# Shaping a nanobody against a MerR family regulator

The starting design was a nanobody, and it had no reliably predicted way of sitting on its target, a MerR family transcriptional regulator from Bacteroidota. Nothing here was measured: all structures and effects on binding are computational predictions.

Target, possibly one domain of the protein: MSVSEKEETKKLFFTISEVSEMFELNASTLRFWEKEFELLKPSKNKKGNRTFTQKDIDYISKIVELVKQKGFTIQGAKEQLKKGGTGTQTLSNTAEVIAKLHSIKNKLIDLKDKI

Starting nanobody, numbered sequentially along the chain: QVQLQESGGGLVQAGGSLTLSCAVSGLTYIINSVGWFRQAPGKEREFVAAIRWYSGSTYYTDSVKGRFTISRDNAKNTVFLQMNSLKPEDTAVYYCAASRRPFRPGGRTNKGDAYWGQGTQVTVSS

Here is the predicted structure of the unmutated complex.
């Protein structure tokens, strides 16, 4: 048995710091997303610290895909995730245009930040 | 335990385009990064591009910047390599790799941290 298998089994709960590093997100962004996204509700351990499960990780991954990669607004991502996915098939023409513009804007911001 | 299946290789004329796919299955939550590597006959395998599994941050070797785009379809756990403006020197067997850790500079990761596909041949003619 490898060390990673043992840690995987025992460490199905992640701290906010671990999630922040994993997704390259500030803890403040994660806290904001907890408020905005109804299904992102990490439990707290006995010390009161947030514990994230794999289900939470998968959900955050969907938010990252919509917001960071596909350019959805927070509101647009909330609406999309209420339908159970990261697809765009239920978006209106207006929403689709907005998503494309945000995707372009986010790419420009990411490029600017790396310079 | 992660399994990788590449597809999309083939023969294409110089200046053309090709999309490679890498289907990732198994214990995907242990993955930090997925990348593409290539090996031409008689040469060492070299890094091409990588994507951080969770953040979506991307990295490219200089020779493919602006021509290749790596992306991920989270719904299918599939990573794509879109290859545009292909050149004969892009001819190689392309391998998909998933790593439990970020790829090191130059893409080195052959110490048991990575899972490899079987490779798919890309041939760019004249």
């Amino acid at each position: 048995m490898s060390v990673s298998e043992k840690e995987e089994t025992k460490k199905l709960f992640f701290t906010i710091s671990e999630v922040s590093e994993m997704f390259e997100l500030n803890a403040s962004t994660l806290r904001f997303w907890e408020k905005e996204f109804e299904l992102l509700k990490p439990s707290k351990n006995k010390k009161g610290n947030r514990t994230f499960t794999q289900k939470d990780i998968d959900y955050i991954s969907k938010i990252v895909e919509l917001v960071k990669q596909k350019g959805f607004t927070i509101q647009g991502a909330k609406e999309q995730l209420k339908k159970g996915g990261t697809g765009t098939q239920t978006l209106s023409n207006t929403a689709e245009v907005i998503a494309k513009l945000h995707s372009i804007k986010n790419k420009l911001i990411d490029l600017k930040d790396k310079i | 335990q992660v399994q990788l299946q590449e597809s999309g290789g083939g023969l294409v004329q110089a200046g053309g385009s090709l999309t490679l796919s890498c289907a990732v299955s198994g214990l995907t939550y242990i993955i930090n990064s997925v990348g593409w590597f290539r090996q031409a006959p008689g040469k060492e395998r070299e890094f091409v591009a990588a994507i951080r599994w969770y953040s979506g941050s991307t990295y490219y070797t200089d020779s493919v910047k602006g021509r290749f785009t790596i992306s991920r379809d989270n719904a299918k756990n599939t990573v794509f390599l879109q290859m545009n403006s292909l050149k004969p020197e892009d001819t190689a067997v392309y391998y998909c790799a998933a790593s439990r850790r970020p790829f090191r500079p130059g893409g080195r990761t052959n110490k048991g941290d990575a899972y490899w596909g079987q490779g798919t041949q890309v041939t760019v003619s004249s």

Each round mutated the current lead, initially this starting design, and was compared with it.

## CDR2 and the other binding loops

Round 1 made Y54F and S57R in the binder's CDR2, where neither residue had established contacts. The prediction classed the pair as affinity-reducing. The pose stayed uncertain, leaving no structural explanation.

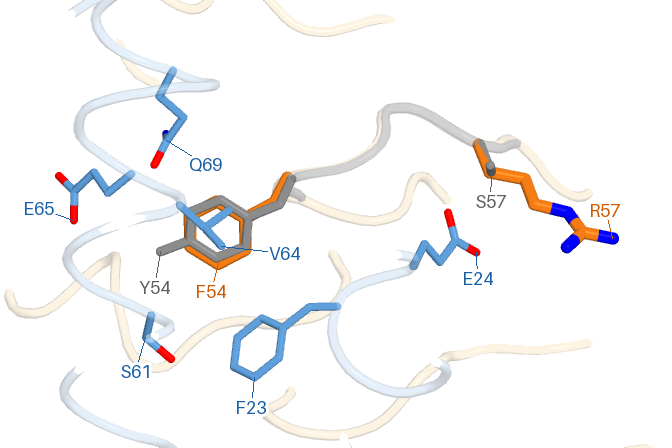
Y54F and S57R near target F23, E24 and E65, with the old binder laid onto the new pose (old side chains gray, new orange, target blue). Here and below, any dashes link polar atoms that lie close in one sampled model; the text follows the consensus of the predictions, so the two can differ.

Round 2 paired Y54F with F103N in CDR3, again with no known contacts to lose. The predicted effect on affinity was beneficial, and this became the current lead. A definite pose emerged, with binder F54 against target M22, F23 and I57, and binder N103 grazing target E18. Dropping tyrosine's hydroxyl plausibly suits that hydrophobic patch, though neither mutation was tested alone.

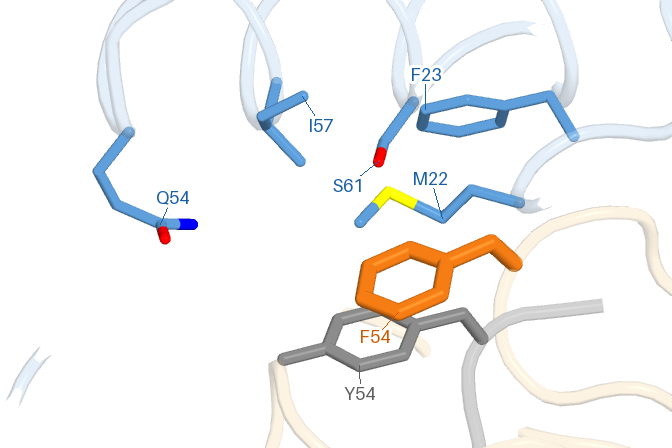
Y54F beside target M22, F23 and I57.

Round 3 tried L27H and F54V. In CDR1, L27 had brushed target E8 and T9, while F54 covered the hydrophobic patch. Together, the mutations appeared to strongly disfavor binding in the model. The pose became uncertain, perhaps because valine is too short to replace a ring.

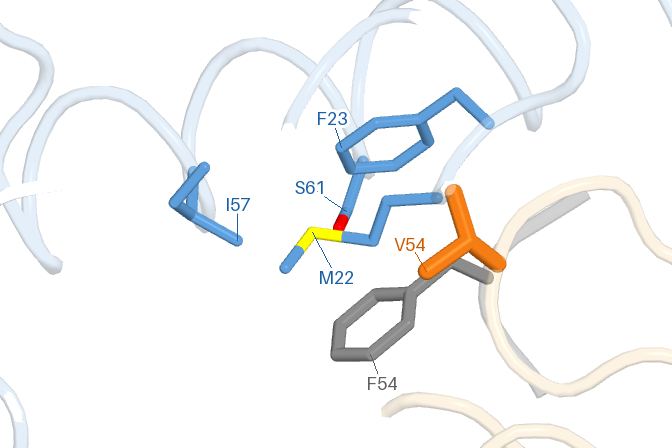
F54V laid onto the earlier pose, near target M22, F23 and I57.

Round 4 made S55A and S57D. Both binder serines had hydrogen-bonded to target E24, and S55 also rested against target F23. The model indicated severely impaired binding, with no dependable pose. Neither replacement side chain can donate a hydrogen bond to glutamate, which may explain the loss.

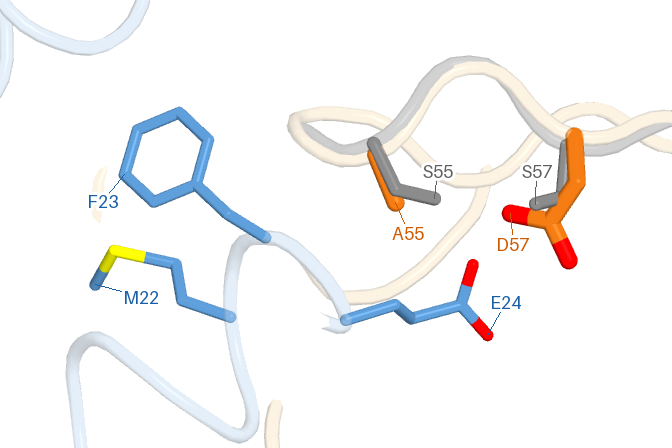
S55A and S57D laid onto the earlier pose, near target F23 and E24.

## CDR1 and the serines facing target E24

Round 5 combined L27A, at the light contact with target E8 and T9, with Y29R. Binder Y29 had lain against target K11 and F14 and hydrogen-bonded to the backbone of T9 and K11. The result was predicted to bind neither tighter nor looser, so the lead stayed. The pose shifted, with A27 grazing target T9 and R29 reaching target Q54, possibly offsetting the lost contacts.

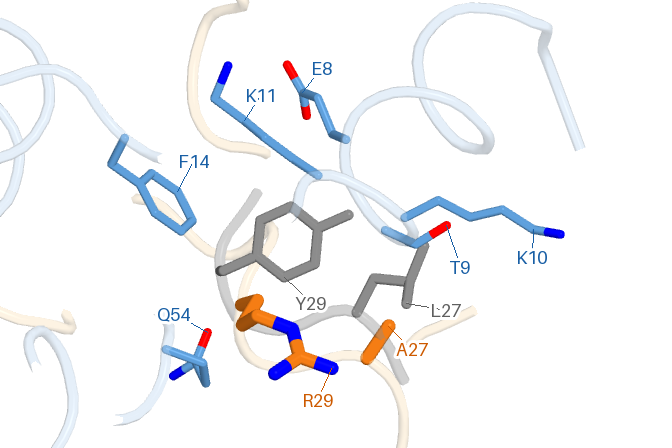
Y29R and L27A with target T9, K11, F14 and Q54.

Round 6 replaced the two serines bonded to target E24 using S55H and S57K. In silico, affinity declined relative to the lead. No clear pose remained. Lysine complements glutamate's charge, but small hydroxyl side chains may simply fit here better.

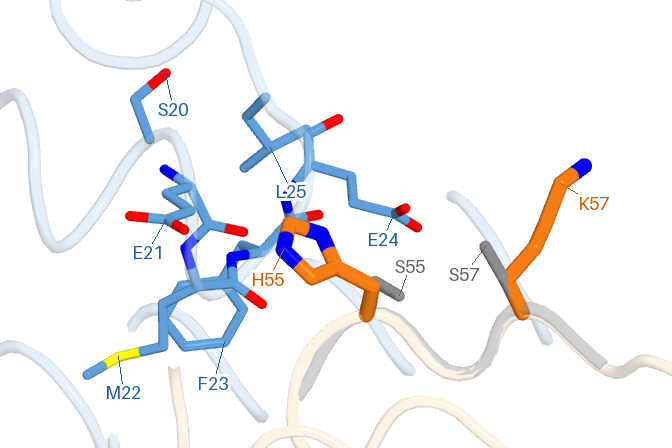
S55H and S57K laid onto the earlier pose, near target F23 and E24.

Round 7 introduced I30N and S57G, where binder I30 had leaned on target E8 and S57 had bonded to target E24. The pair was classed as lowering predicted affinity, and its placement was unresolved. Glycine removes the serine's hydroxyl, a plausible cost that cannot be separated from that of I30N.

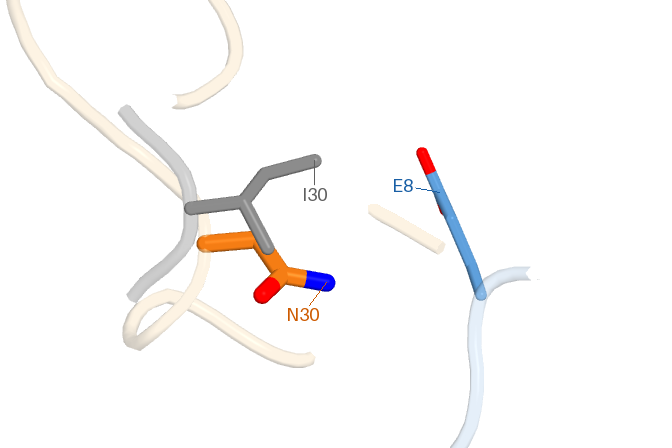
I30N beside target E8.

## Along the target's N-terminal stretch

Round 8 made Y29E and G56N. Binder Y29 had contacted target T9, K11 and F14, while G56 just reached target Q69. The computed effect was detrimental, and the pose lost definition. Glutamate may replace the ring's packing poorly, or the CDR2 turn may prefer glycine.

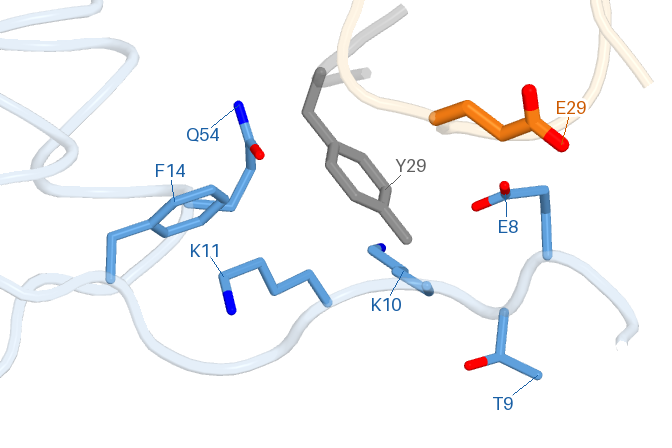
Y29E laid onto the earlier pose, near target T9, K11 and F14.

Round 9 tested R100Y and P105N in CDR3. R100 had formed a salt bridge with target E8, and P105 had rested on target E18. As a pair, they appeared to disfavor modelled binding. No firm pose was found, and losing either the charge or proline's rigidity could have contributed.

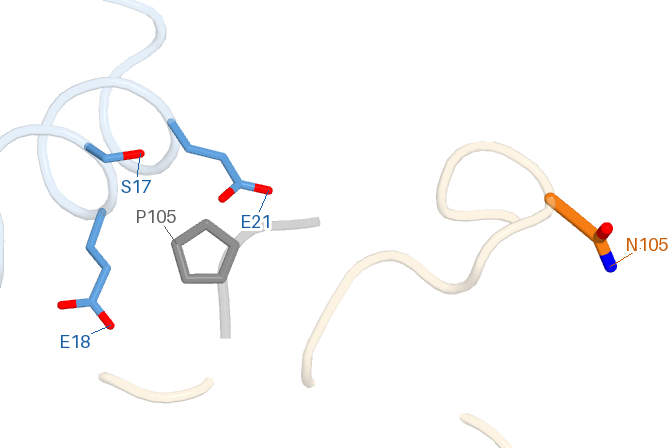
P105N laid onto the earlier pose, near target E18.

Round 10 brought L27D and I30S to CDR1, where L27 had skimmed target E8 and T9 and I30 had pressed on E8. The model indicated greatly improved binding, making this the current lead. The pose shifted: D27 lightly touched target K10, and S30 had no lasting contact. The gain appeared at binder Y29, which now lay against target Q54 and I57 and hydrogen-bonded to D58. Swapping two hydrophobic side chains for small polar ones may have let the loop settle differently, though their separate contributions are unknown.

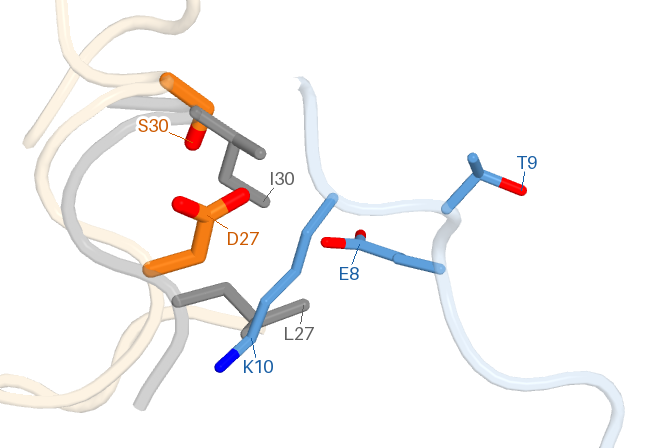
L27D and I30S with target E8, T9 and K10.

## Around target E21, E24 and D58

Round 11 made R52S and S57E. Binder R52 had formed salt bridges with target E21 and E24 and a hydrogen bond to E21's backbone, while S57 bonded to E24. The variant was predicted to be a much looser binder, without a settled pose. Removing a positive charge and adding a negative one probably suits these glutamates badly.

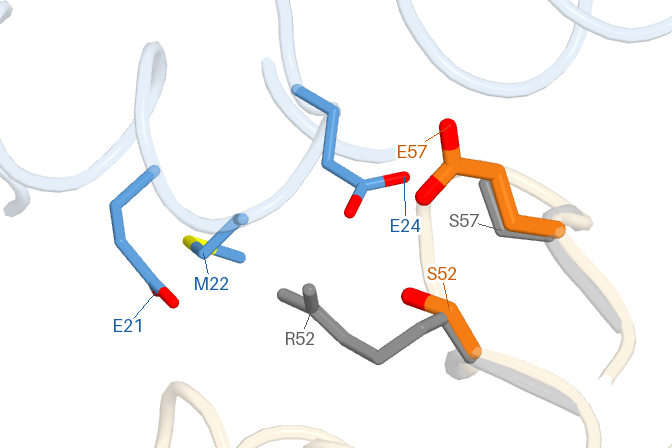
R52S and S57E laid onto the earlier pose, near target E21 and E24.

Round 12 tried Y29L and G56R. Binder Y29 had engaged target Q54, I57 and D58, whereas G56 had no steady partner. Computed affinity fell far below the lead's. In a shifted pose, L29 kept target Q54 and I57 but lost D58. New hydrogen bonds joined binder R56 to target Q69 and framework N74 to target S61. These apparently could not make up for losing the tyrosine, the glycine or both.

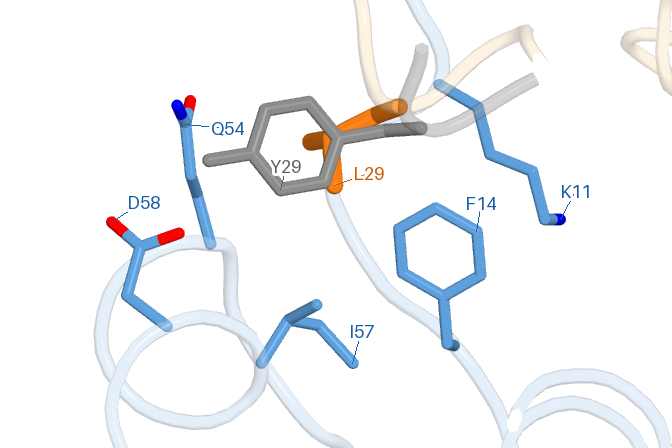
Y29L with target Q54, I57 and D58.

Round 13 paired R52S, at the bridge to target E21 and E24, with Y115R, at a CDR3 position lacking stable contact. The prediction was strongly affinity-reducing, with no trustworthy pose. The missing salt bridges are the likelier cause, although Y115R could have disturbed its own loop.

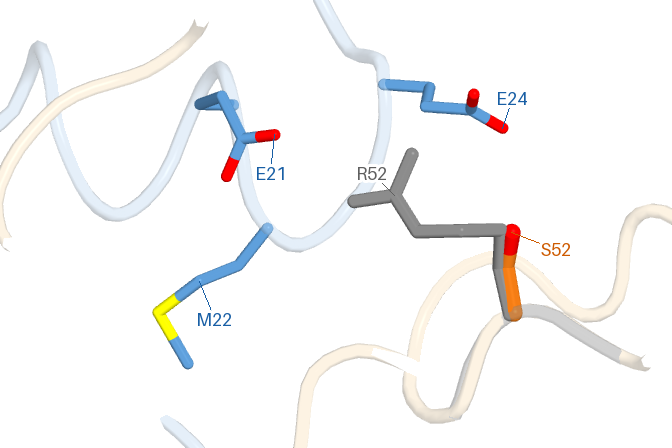
R52S laid onto the earlier pose, near target E21 and E24.

Round 14 combined Y29N and R101K. Binder Y29 had sat against target Q54, I57 and D58, and R101 against target M22. The expected effect on affinity was highly detrimental, and the pose became unclear. Asparagine can hydrogen-bond but lacks tyrosine's reach, while lysine lacks arginine's flat packing surface. Either could matter.

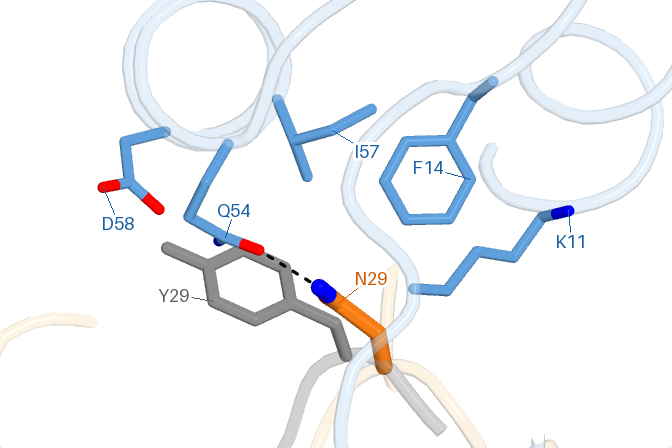
Y29N with target Q54, I57 and D58.

Round 15 made N32W and R52K. Binder N32 had only grazed target E21, while R52 bridged E21 and E24. Jointly, they appeared to disfavor predicted binding heavily, leaving no clear pose. Lysine keeps the charge but may not hold both glutamates at once, and the bulky tryptophan may have crowded the site.

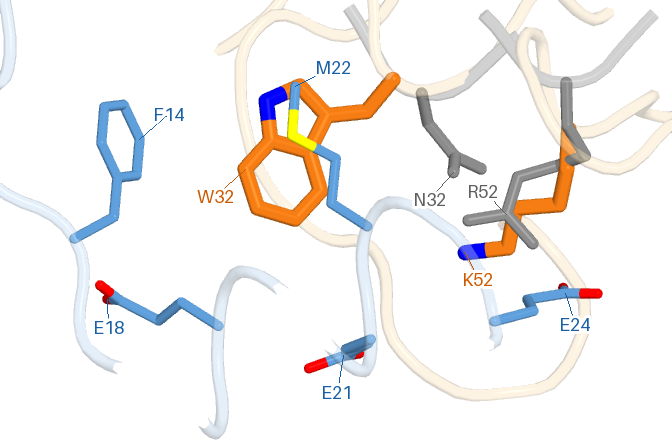
R52K and N32W near target E18, E21 and E24.

## The rim and the contact with target M22

Round 16 tested Y59M and R100K. Binder Y59 had brushed target E24, and R100 had no persistent contact in this lead. The model indicated impaired binding. The pose moved, M59 found no steady partner, and K100 formed a salt bridge with target E8. These contacts do not readily explain the decline.

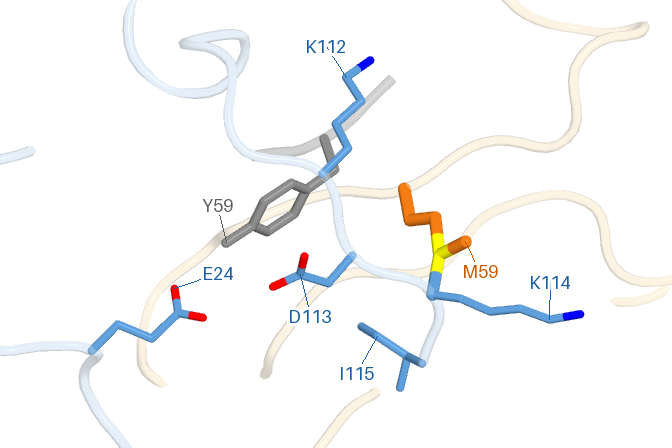
Y59M with target E24 and K112 through I115.

Round 17 introduced R52Y and Y59D, replacing the binder's bridge to target E21 and E24 and its light touch on E24. This was predicted to make a far looser binder, with uncertain placement. As in round 11, a positive charge was lost and a negative one added near the glutamates, probably an unfavorable exchange.

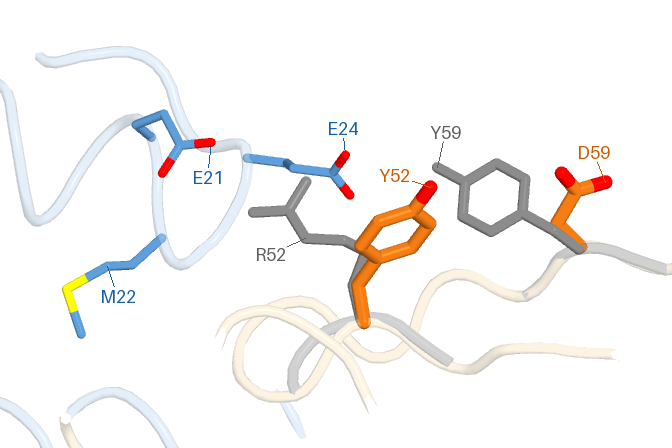
R52Y and Y59D laid onto the earlier pose, near target E21 and E24.

Round 18 made G56P and R101K. Binder G56 had no regular contact, and R101 lay on target M22. In silico, affinity dropped sharply, and no reliable pose remained. Proline may have distorted the turn between the two serines, although R101K was also present in round 14's large loss.

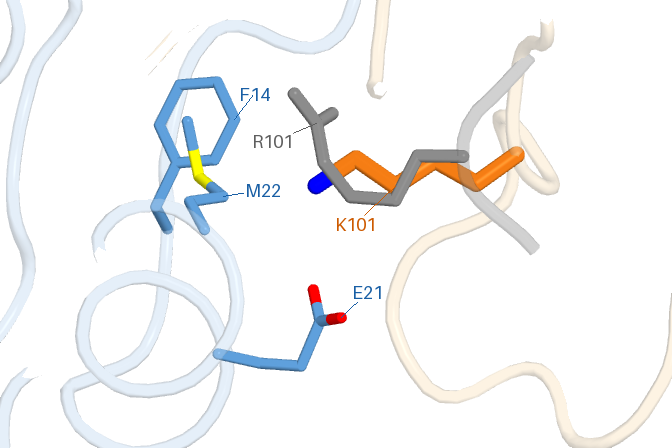
R101K laid onto the earlier pose, near target M22.

## What this target wants

The best design was the lead from round 10, carrying L27D, I30S, Y54F and F103N. It was predicted to bind far better than the start, with a confidently modelled interface.

Final nanobody: QVQLQESGGGLVQAGGSLTLSCAVSGDTYSINSVGWFRQAPGKEREFVAAIRWFSGSTYYTDSVKGRFTISRDNAKNTVFLQMNSLKPEDTAVYYCAASRRPNRPGGRTNKGDAYWGQGTQVTVSS

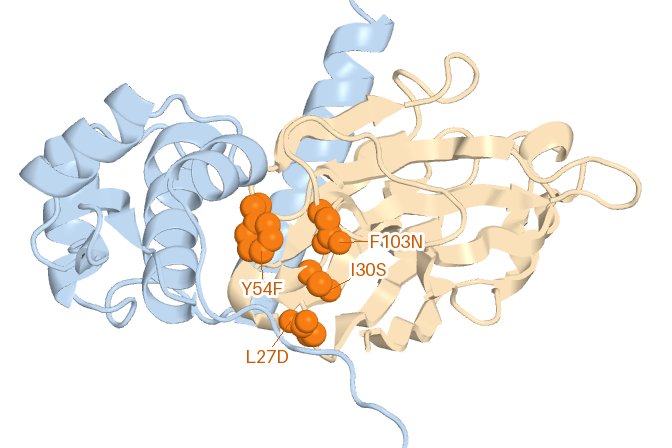
The final complex, with the target pale blue, the binder pale orange and side chains that differ from the start as orange spheres.

The predictions favor a CDR2 that serves two neighboring surfaces. The target's acidic E21 and E24 call for arginine at binder position 52, with small hydrogen-bond donors, the serines at 55 and 57, also holding E24. The target's hydrophobic M22, F23 and I57 suit phenylalanine at binder position 54.

Around that core, the models favor tyrosine at binder position 29 to pack on target Q54 and I57 and bond to D58, with small polar residues nearby at 27 and 30. Binder R101 covers target M22, and framework N74, never mutated, hydrogen-bonds to target E65.

Because mutations came in pairs, individual preferences remain inferences. Still, the predictions argue against adding acidic residues near target E24, replacing binder G56, shrinking the aromatic side chain at 54, or assuming that lysine can stand in for arginine.